# Substitutions in a minibinder against a universal stress protein

The target was a universal stress protein from Haloferacales, an order of salt-loving archaea. Its binding site comprised a strand near the C-terminus, the flanking loops, and a largely hydrophobic surface extending to a neighbouring helix. The binder was a 92-residue miniprotein. All structures and binding effects were predicted computationally, and none was measured.

Target sequence: MSIQLSQTTNNHELFSRILVIATDDTDVTEAAETGVDVATGYGSSLHALYVVDTAEHWDMVVERREAYGEEAVETVASIGDAHDVSVTKHFRYGNPYKEAKAYIDDHNIELVVAPSPKYTGFDRLVNPTPLADRLSRSVDVPVLVVGPNK

Starting binder: MADDDRGIQIAVLDRRDGGSLRELARRARELERELKEDFGDPADVTVEVVERSPDDPFVIIRLGDTGRIVAEAPASHLADVAELLRRLFPRR

Backbone model:
């Protein structure tokens, strides 16, 4: 068999499309920096997504989430701009898990980067899992969860 | 705050049955050793193999016990994720 495929396994084909998911109540900065670092290393395009959770909430709560999401997505874009990485910003409404999974599928995302507090397997057995952890169980691409380094 | 001083953590894989899972566990231990060497003394690196289903082994790679970076991926991505992490944390 020829080695034609070996020349296409280089760095430029790995992680070509990277998604940074912004989430409520979590600083996106370290995840954005990680996503930008990966994008510069692999020549990737970077996506920033925030999903406004609209389930069973008052209009004032939705508006606050919109404000948080706009700021978070802009933070990713600003970090990208500082390192000459183009960031596609996207804003969706609905169920955060369903919309994020659809985005990953629709845009052929190859790596997901998410902010999160410290993750422990034991917490999954007792409490609902964070968005990123639930995604990692359902998508076939790597998920990097970047917590505070403190 | 003081640095996290948990030091080197080695994940003990609880799968000791046959076949490809045992080989994946061996590769995971080798990768863990290599990453600890790459990231210097004393890096808090663990590599775990878990099973989502009988045909879908899953790999969790942790750098730092505080959850600084946790990579979760299907085992088929093990080599690519390892290379990604080496790029994020270049050798000293």
């Amino acid at each position: 068999m020829s080695i034609q495929l070996s020349q296409t396994t280089n760095n430029h084909e790995l992680f070509s499309r990277i998604l940074v998911i912004a989430t409520d109540d979590t600083d996106v900065t370290e995840a954005a920096e990680t996503g930008v670092d990966v994008a510069t290393g692999y020549g990737s395009s970077l996506h920033a997504l925030y999903v406004v959770d609209t389930a069973e909430h008052w209009d004032m709560v939705v508006e606050r989430r919109e404000a948080y999401g706009e700021e978070a997505v802009e933070t990713v874009a600003s970090i990208g701009d500082a390192h000459d990485v183009s960031v596609t910003k996207h804003f969706r409404y609905g169920n955060p898990y369903k919309e994020a999974k659809a985005y990953i599928d629709d845009h052929n995302i190859e790596l997901v980067v998410a902010p999160s507090p410290k993750y422990t397997g034991f917490d999954r057995l007792v409490n609902p899992t964070p968005l990123a952890d639930r995604l990692s169980r359902s998508v076939d691409v790597p998920v990097l969860v970047v917590g505070p380094n403190k | 705050m003081a640095d996290d001083d948990r030091g080197i953590q080695i994940a003990v894989l609880d799968r000791r049955d046959g076949g490809s899972l045992r080989e994946l566990a061996r590769r995971a231990r080798e990768l863990e050793r290599e990453l600890k060497e790459d990231f210097g003394d004393p890096a808090d690196v663990t590599v775990e193999v878990v099973e989502r289903s009988p045909d879908d082994p899953f790999v969790i790679i942790r750098l730092g016990d505080t959850g600084r970076i946790v990579a979760e991926a299907p085992a088929s991505h093990l080599a690519d994720v390892a290379e990604l992490l080496r790029r994020l944390f270049p050798r000293r």

In the starting model, the binder's third strand ran along the target's strand, with backbone hydrogen bonds from binder Arg68, Val70 and Glu72 to target Gly147, Val145 and Val143, respectively. The binder's third helix covered the adjacent surface. A script chose the substitutions and applied them to the incumbent, the best design up to that point.

## Design 1: A79L and L84M

Carrying A79L and L84M, the binder was predicted to attach more firmly, and this design became the incumbent. Both positions lay in the third helix. Met84 kept the leucine's contacts with target Phe15, Val38, Leu111 and Leu144, and added packing against target Tyr42. Position 79 made no lasting contact as either alanine or leucine. The added packing was a tempting explanation, but this comparison could not separate the two substitutions.

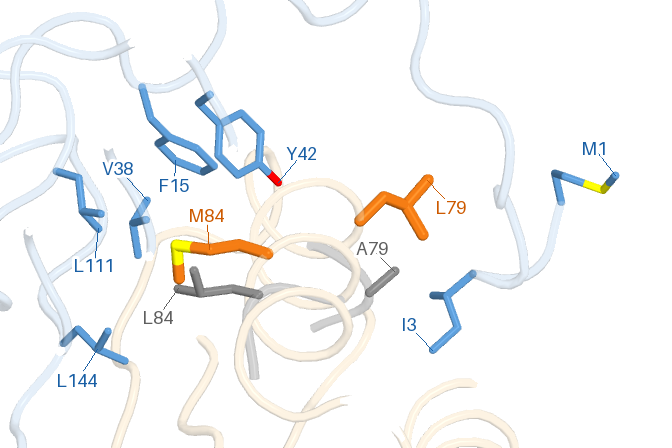
L84M and A79L, with old side chains in gray, new ones in orange, and target residues including Phe15, Val38 and Tyr42 in blue. Dashes in these pictures mark polar contacts in a single prediction; the text counts only contacts that most of the models share.

## Design 2: A71L and H77I

According to the prediction, A71L with H77I made the binder worse at holding the target. In the third strand, Leu71 pressed on target Leu144, which alanine had only grazed, but the binder shifted and its Met84 lost that same residue. In the third helix, Ile77 still met target Pro142 but could not reproduce the histidine's hydrogen bond to the backbone of target Asp140. Either loss may have mattered.

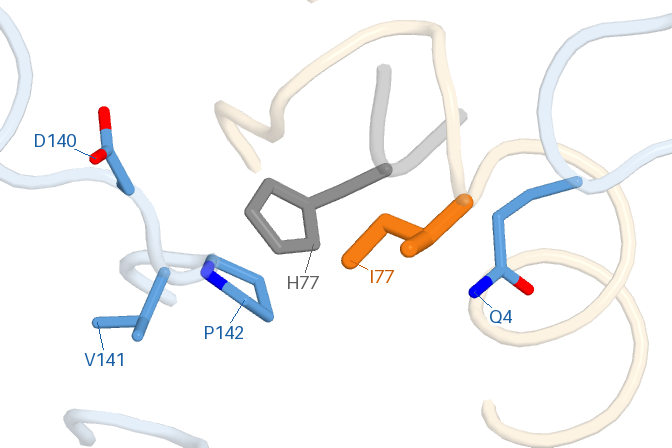
H77I beside target Asp140, Val141 and Pro142.

## Design 3: H77Y

With H77Y, the design likely ranked above the incumbent as a binder, and it was carried forward. Tyr77 also gave up the hydrogen bond to target Asp140, but it lay against both Pro142 and Phe15 of the target. That bond therefore appeared dispensable, at least when a larger aromatic ring could cover more of the hydrophobic surface.

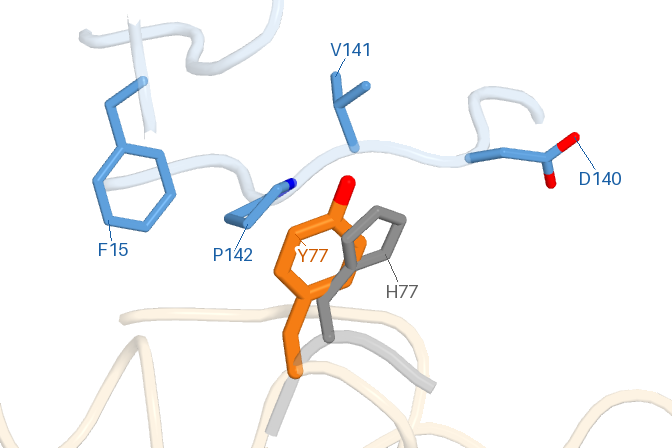
H77Y with target Phe15, Asp140 and Pro142.

## Design 4: L79T

The L79T variant was compared with the incumbent, and its predicted binding was judged worse. Leu79 had only brushed target Gln7, and Thr79 made no persistent contact, so the contacts explained little. Threonine branches at its beta carbon and suits helices less well than leucine, so it may have unsettled the third helix.

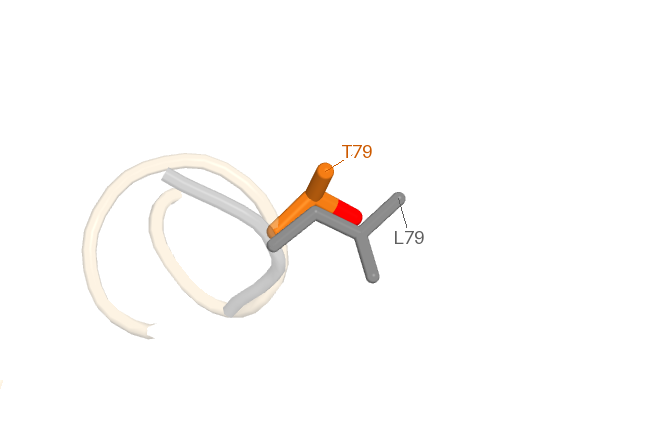
L79T, with no target residue near enough to draw.

## Design 5: M84L

Carrying the reversion M84L, the binder was expected to attach about as firmly as the incumbent, which stayed in place. Leu84 touched target Phe15, Val38, Tyr42 and Leu111, losing only Leu144. This patch seemed to accept either hydrophobic side chain, which hinted that A79L had contributed to the gain in design 1.

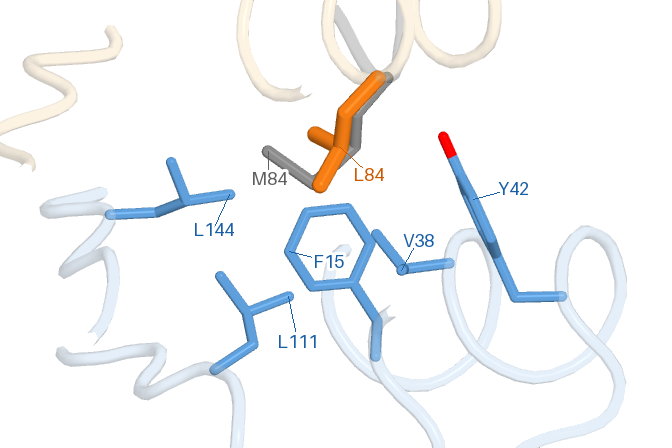
M84L among target Phe15, Val38, Tyr42, Leu111 and Leu144.

## Design 6: R52Y, A71N and E72H

The prediction was that R52Y, A71N and E72H together weakened the binder's hold. Arg52, in a binder loop, had formed a salt bridge with target Asp140 and hydrogen bonds to the target backbone at Ser136, Arg137 and Val139. Tyr52 merely rested against Arg137.

In the binder's strand, Asn71 put a polar amide against target Leu144. His72 removed a negative charge near target Asp133 and reached target Pro128, but lost the hydrogen bond to target Ser136. The lost polar interactions were a plausible cost, although no substitution was tested alone.

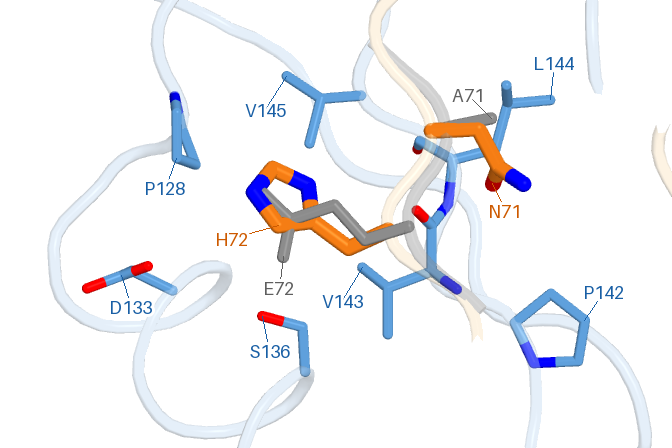
E72H and A71N with target Pro128, Asp133, Ser136 and Leu144.

## Design 7: E83R, M84L and R86A

With E83R, M84L and R86A, all in the third helix, the design ranked far below the incumbent in predicted binding. Glu83 had hydrogen-bonded to target Gln7, whereas Arg83 bonded to the backbone of target Gln4 in a shifted complex. Leu84 lacked the methionine's packing against target Tyr42 and Leu144. Position 86 had no stable contact before or after.

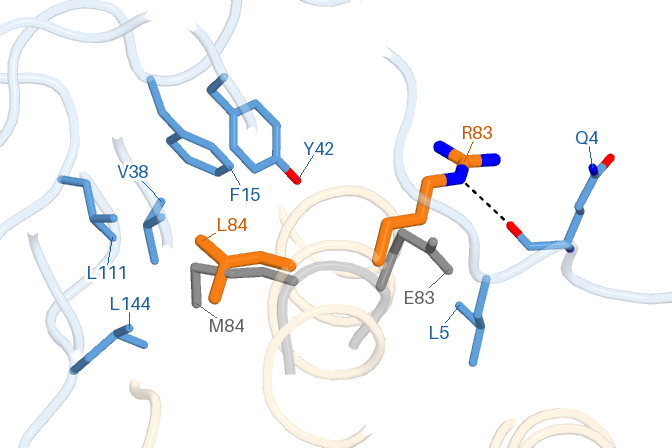
M84L and E83R with target residues including Gln4, Phe15 and Tyr42.

## Design 8: E83R and M84L

Set against the incumbent, the variant with E83R and M84L was judged worse in modelled binding. Arg83 lost the bond to target Gln7 and only skimmed target Leu14 and Tyr42, while Leu84 again packed less widely. Since M84L alone had been neutral, E83R was the probable liability. The larger drop in design 7 suggested that removing binder Arg86 carried a further cost, which its contacts did not explain.

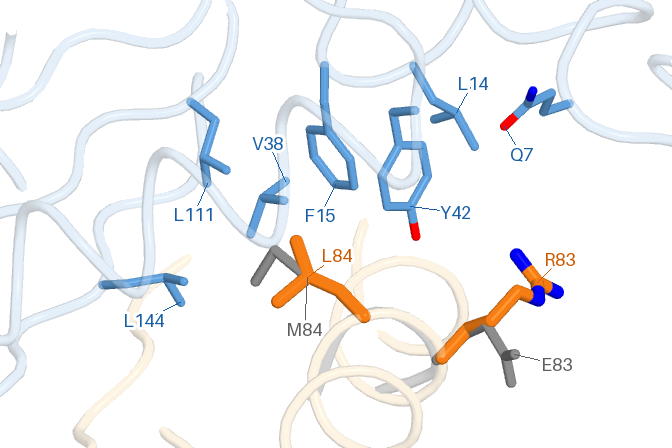
M84L and E83R with target residues including Gln7, Leu14 and Tyr42.

## Design 9: D56P, E72P and S76R

Carrying D56P, E72P and S76R, the binder was computed to attach more firmly, and it became the incumbent. Binder Asp56, in a loop, had sat near target Asp140, and binder Glu72 near target Asp133. The prolines removed both like-charge pairings. Pro72 lost the hydrogen bond to target Ser136 but nestled against Ser136 and Val143. Its backbone bond to target Val143 survived, as proline's carbonyl can still accept a hydrogen bond.

In the third helix, Arg76 gained a salt bridge to target Asp140 and a hydrogen bond to its backbone, where serine had made no regular contact. Binder Arg52 meanwhile lost its own bridge to Asp140 and its bond to target Val139. A better charge match to this acidic region probably helped, but the credit belonged to the set.

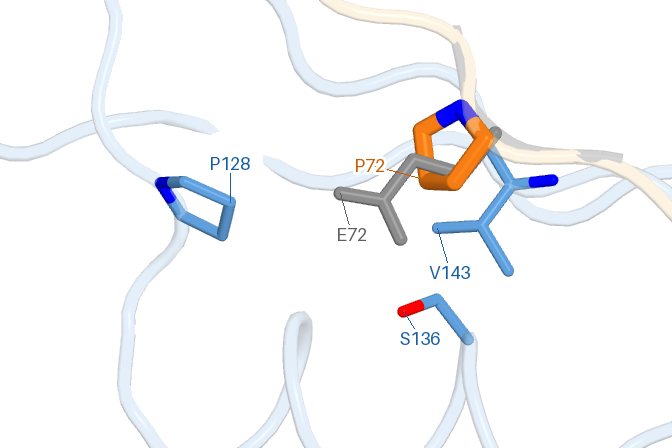
E72P beside target Pro128, Ser136 and Val143.

## Design 10: A71G and E83D

According to the prediction, A71G with E83D made the binder far worse at holding the target. It could not be placed reliably, so its new contacts were unknown. Ala71 had lightly touched target Val143 and Leu144, and Glu83 had grazed target Tyr42. Glycine tends to loosen strands and aspartate is a poorer helix former than glutamate, so the binder's own structure may have suffered.

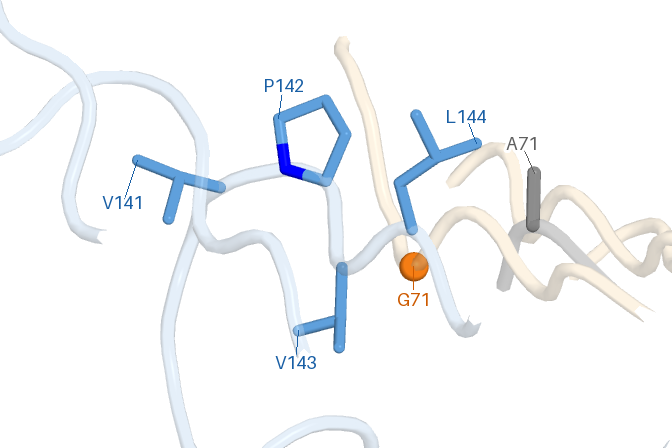
A71G laid onto the incumbent's pose, with target Val141, Pro142, Val143 and Leu144.

## Design 11: T66P and M84L

With T66P and M84L, the design likely outranked the incumbent as a binder, and both substitutions were kept. Leu84 made the same contacts as methionine, and binder Asp80 gained packing against target Phe15. Loop position 66 had no sustained target contact in either form. Proline may have stiffened the loop leading into the third strand. The earlier neutrality of M84L supported that reading, though it came from a different background.

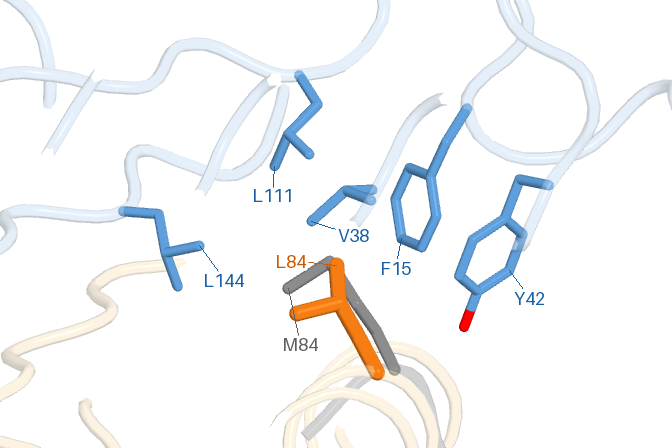
M84L surrounded by target Phe15, Val38, Tyr42, Leu111 and Leu144.

## Design 12: P54G and P72I

The variant with P54G and P72I was assessed against the incumbent, and its predicted binding was far worse. Ile72 kept the backbone bond to target Val143, but packed against target Ala132 instead of Ser136 and Val143. The binder shifted: its Arg68 lost the backbone bond to target Gly147, its Val70 left target Val126, and its Arg52 approached the like-charged target Arg137. Isoleucine may have disturbed the strand pairing, while Gly54, off the interface, may have loosened its loop.

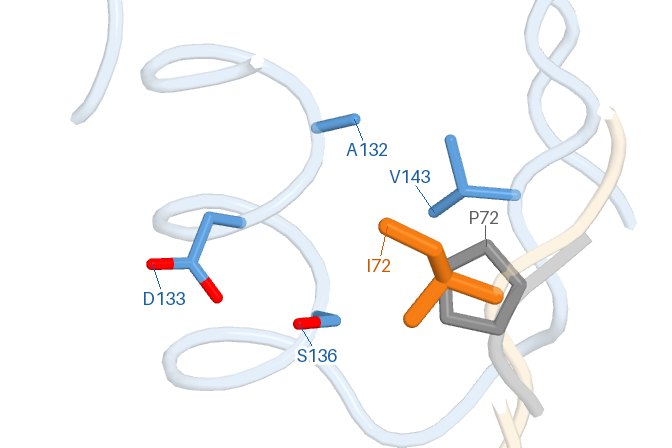
P72I with target Ala132, Asp133, Ser136 and Val143.

## Design 13: R22E and G67I

Carrying R22E and G67I, the binder was predicted to attach much less firmly. No dependable arrangement of the complex emerged. Neither Arg22, in the second helix, nor Gly67, in the loop before the third strand, had consistently touched the target. The loop may have needed backbone angles that isoleucine cannot readily adopt, or the charge reversal may have disturbed the fold.

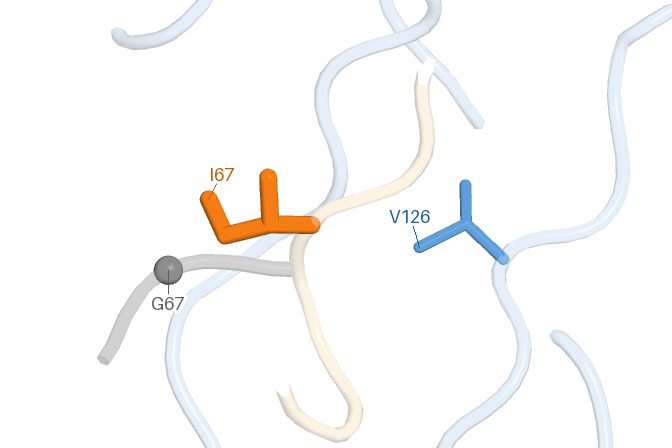
G67I laid onto the incumbent's pose, near target Val126.

## Design 14: V50P

In the prediction, V50P left the binder far worse at holding the target. Its position on the target became uncertain, although Val50, in the first strand, had made no lasting contact there. Proline lacks the amide hydrogen used in strand pairing, so it probably disrupted the binder's own sheet.

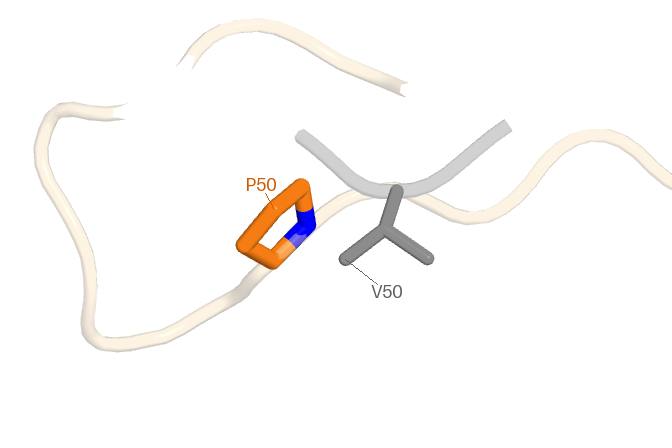
V50P laid onto the incumbent's pose, with no target residue near enough to draw.

## Design 15: G19A and L24V

With G19A and L24V, the design fell far below the incumbent in expected binding. Neither loop position 19 nor position 24 in the second helix engaged the target before or after, yet the binder adopted a different pose. Altered loop geometry or internal packing was a possible cause, but the contacts offered no explanation.

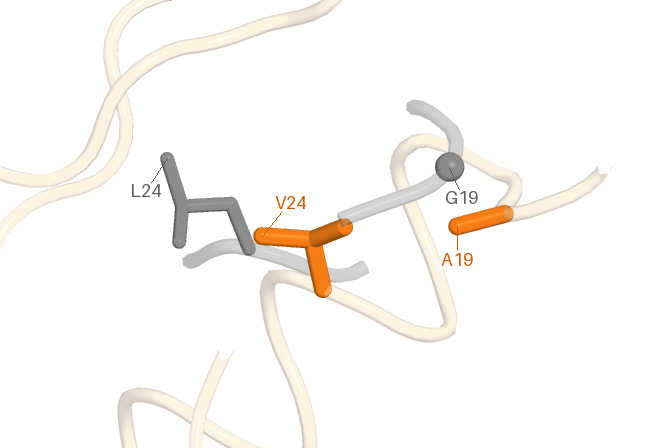
L24V and G19A, with the old binder laid onto the new pose and no target residue near enough to draw.

## The resulting binder

Design 11 was the best overall, with far better predicted binding than the start and a confidently modelled interface. It carried D56P, T66P, E72P, S76R, H77Y and A79L, with position 84 back at leucine.

Final binder: MADDDRGIQIAVLDRRDGGSLRELARRARELERELKEDFGDPADVTVEVVERSPDPPFVIIRLGDPGRIVAPAPARYLLDVAELLRRLFPRR

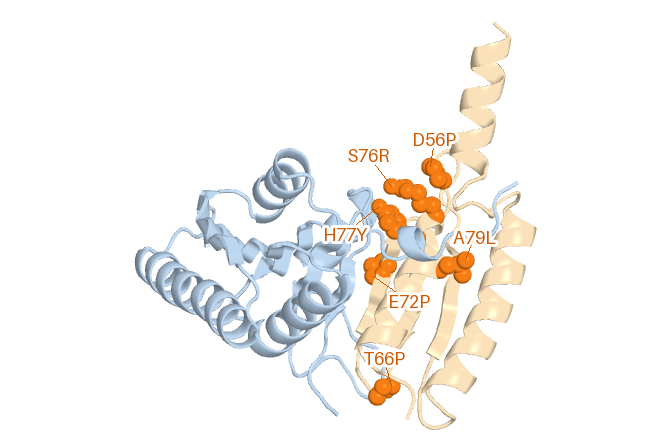
The final complex, with the target in pale blue, the binder in pale orange, and side chains that differ from the start as orange spheres.

## What this target wants from a binder

The predictions favored backbone pairing from binder positions 68, 70 and 72 to target Gly147, Val145 and Val143. The best design had alanine at 71 and proline at 72. Every replacement of Ala71 fared worse, though always alongside other substitutions.

On the third helix, they favored tyrosine at 77 against target Phe15 and Pro142, and leucine or methionine at 84 in the patch around target Val38 and Leu111. Binder Val81 and Leu88 extended this hydrophobic face, and Arg87 bonded to the backbone of target Gly41. Near target Asp133 and Asp140, the preferred combination removed the binder's nearby acids and placed arginine at 76.

The predictions also favored keeping binder Leu79, Glu83 and probably Arg52 and Arg86. They disfavored proline at 50 and the combinations that replaced loop glycines or introduced new glycines, suggesting that the fold supporting the interface needed as much care as the contacts themselves.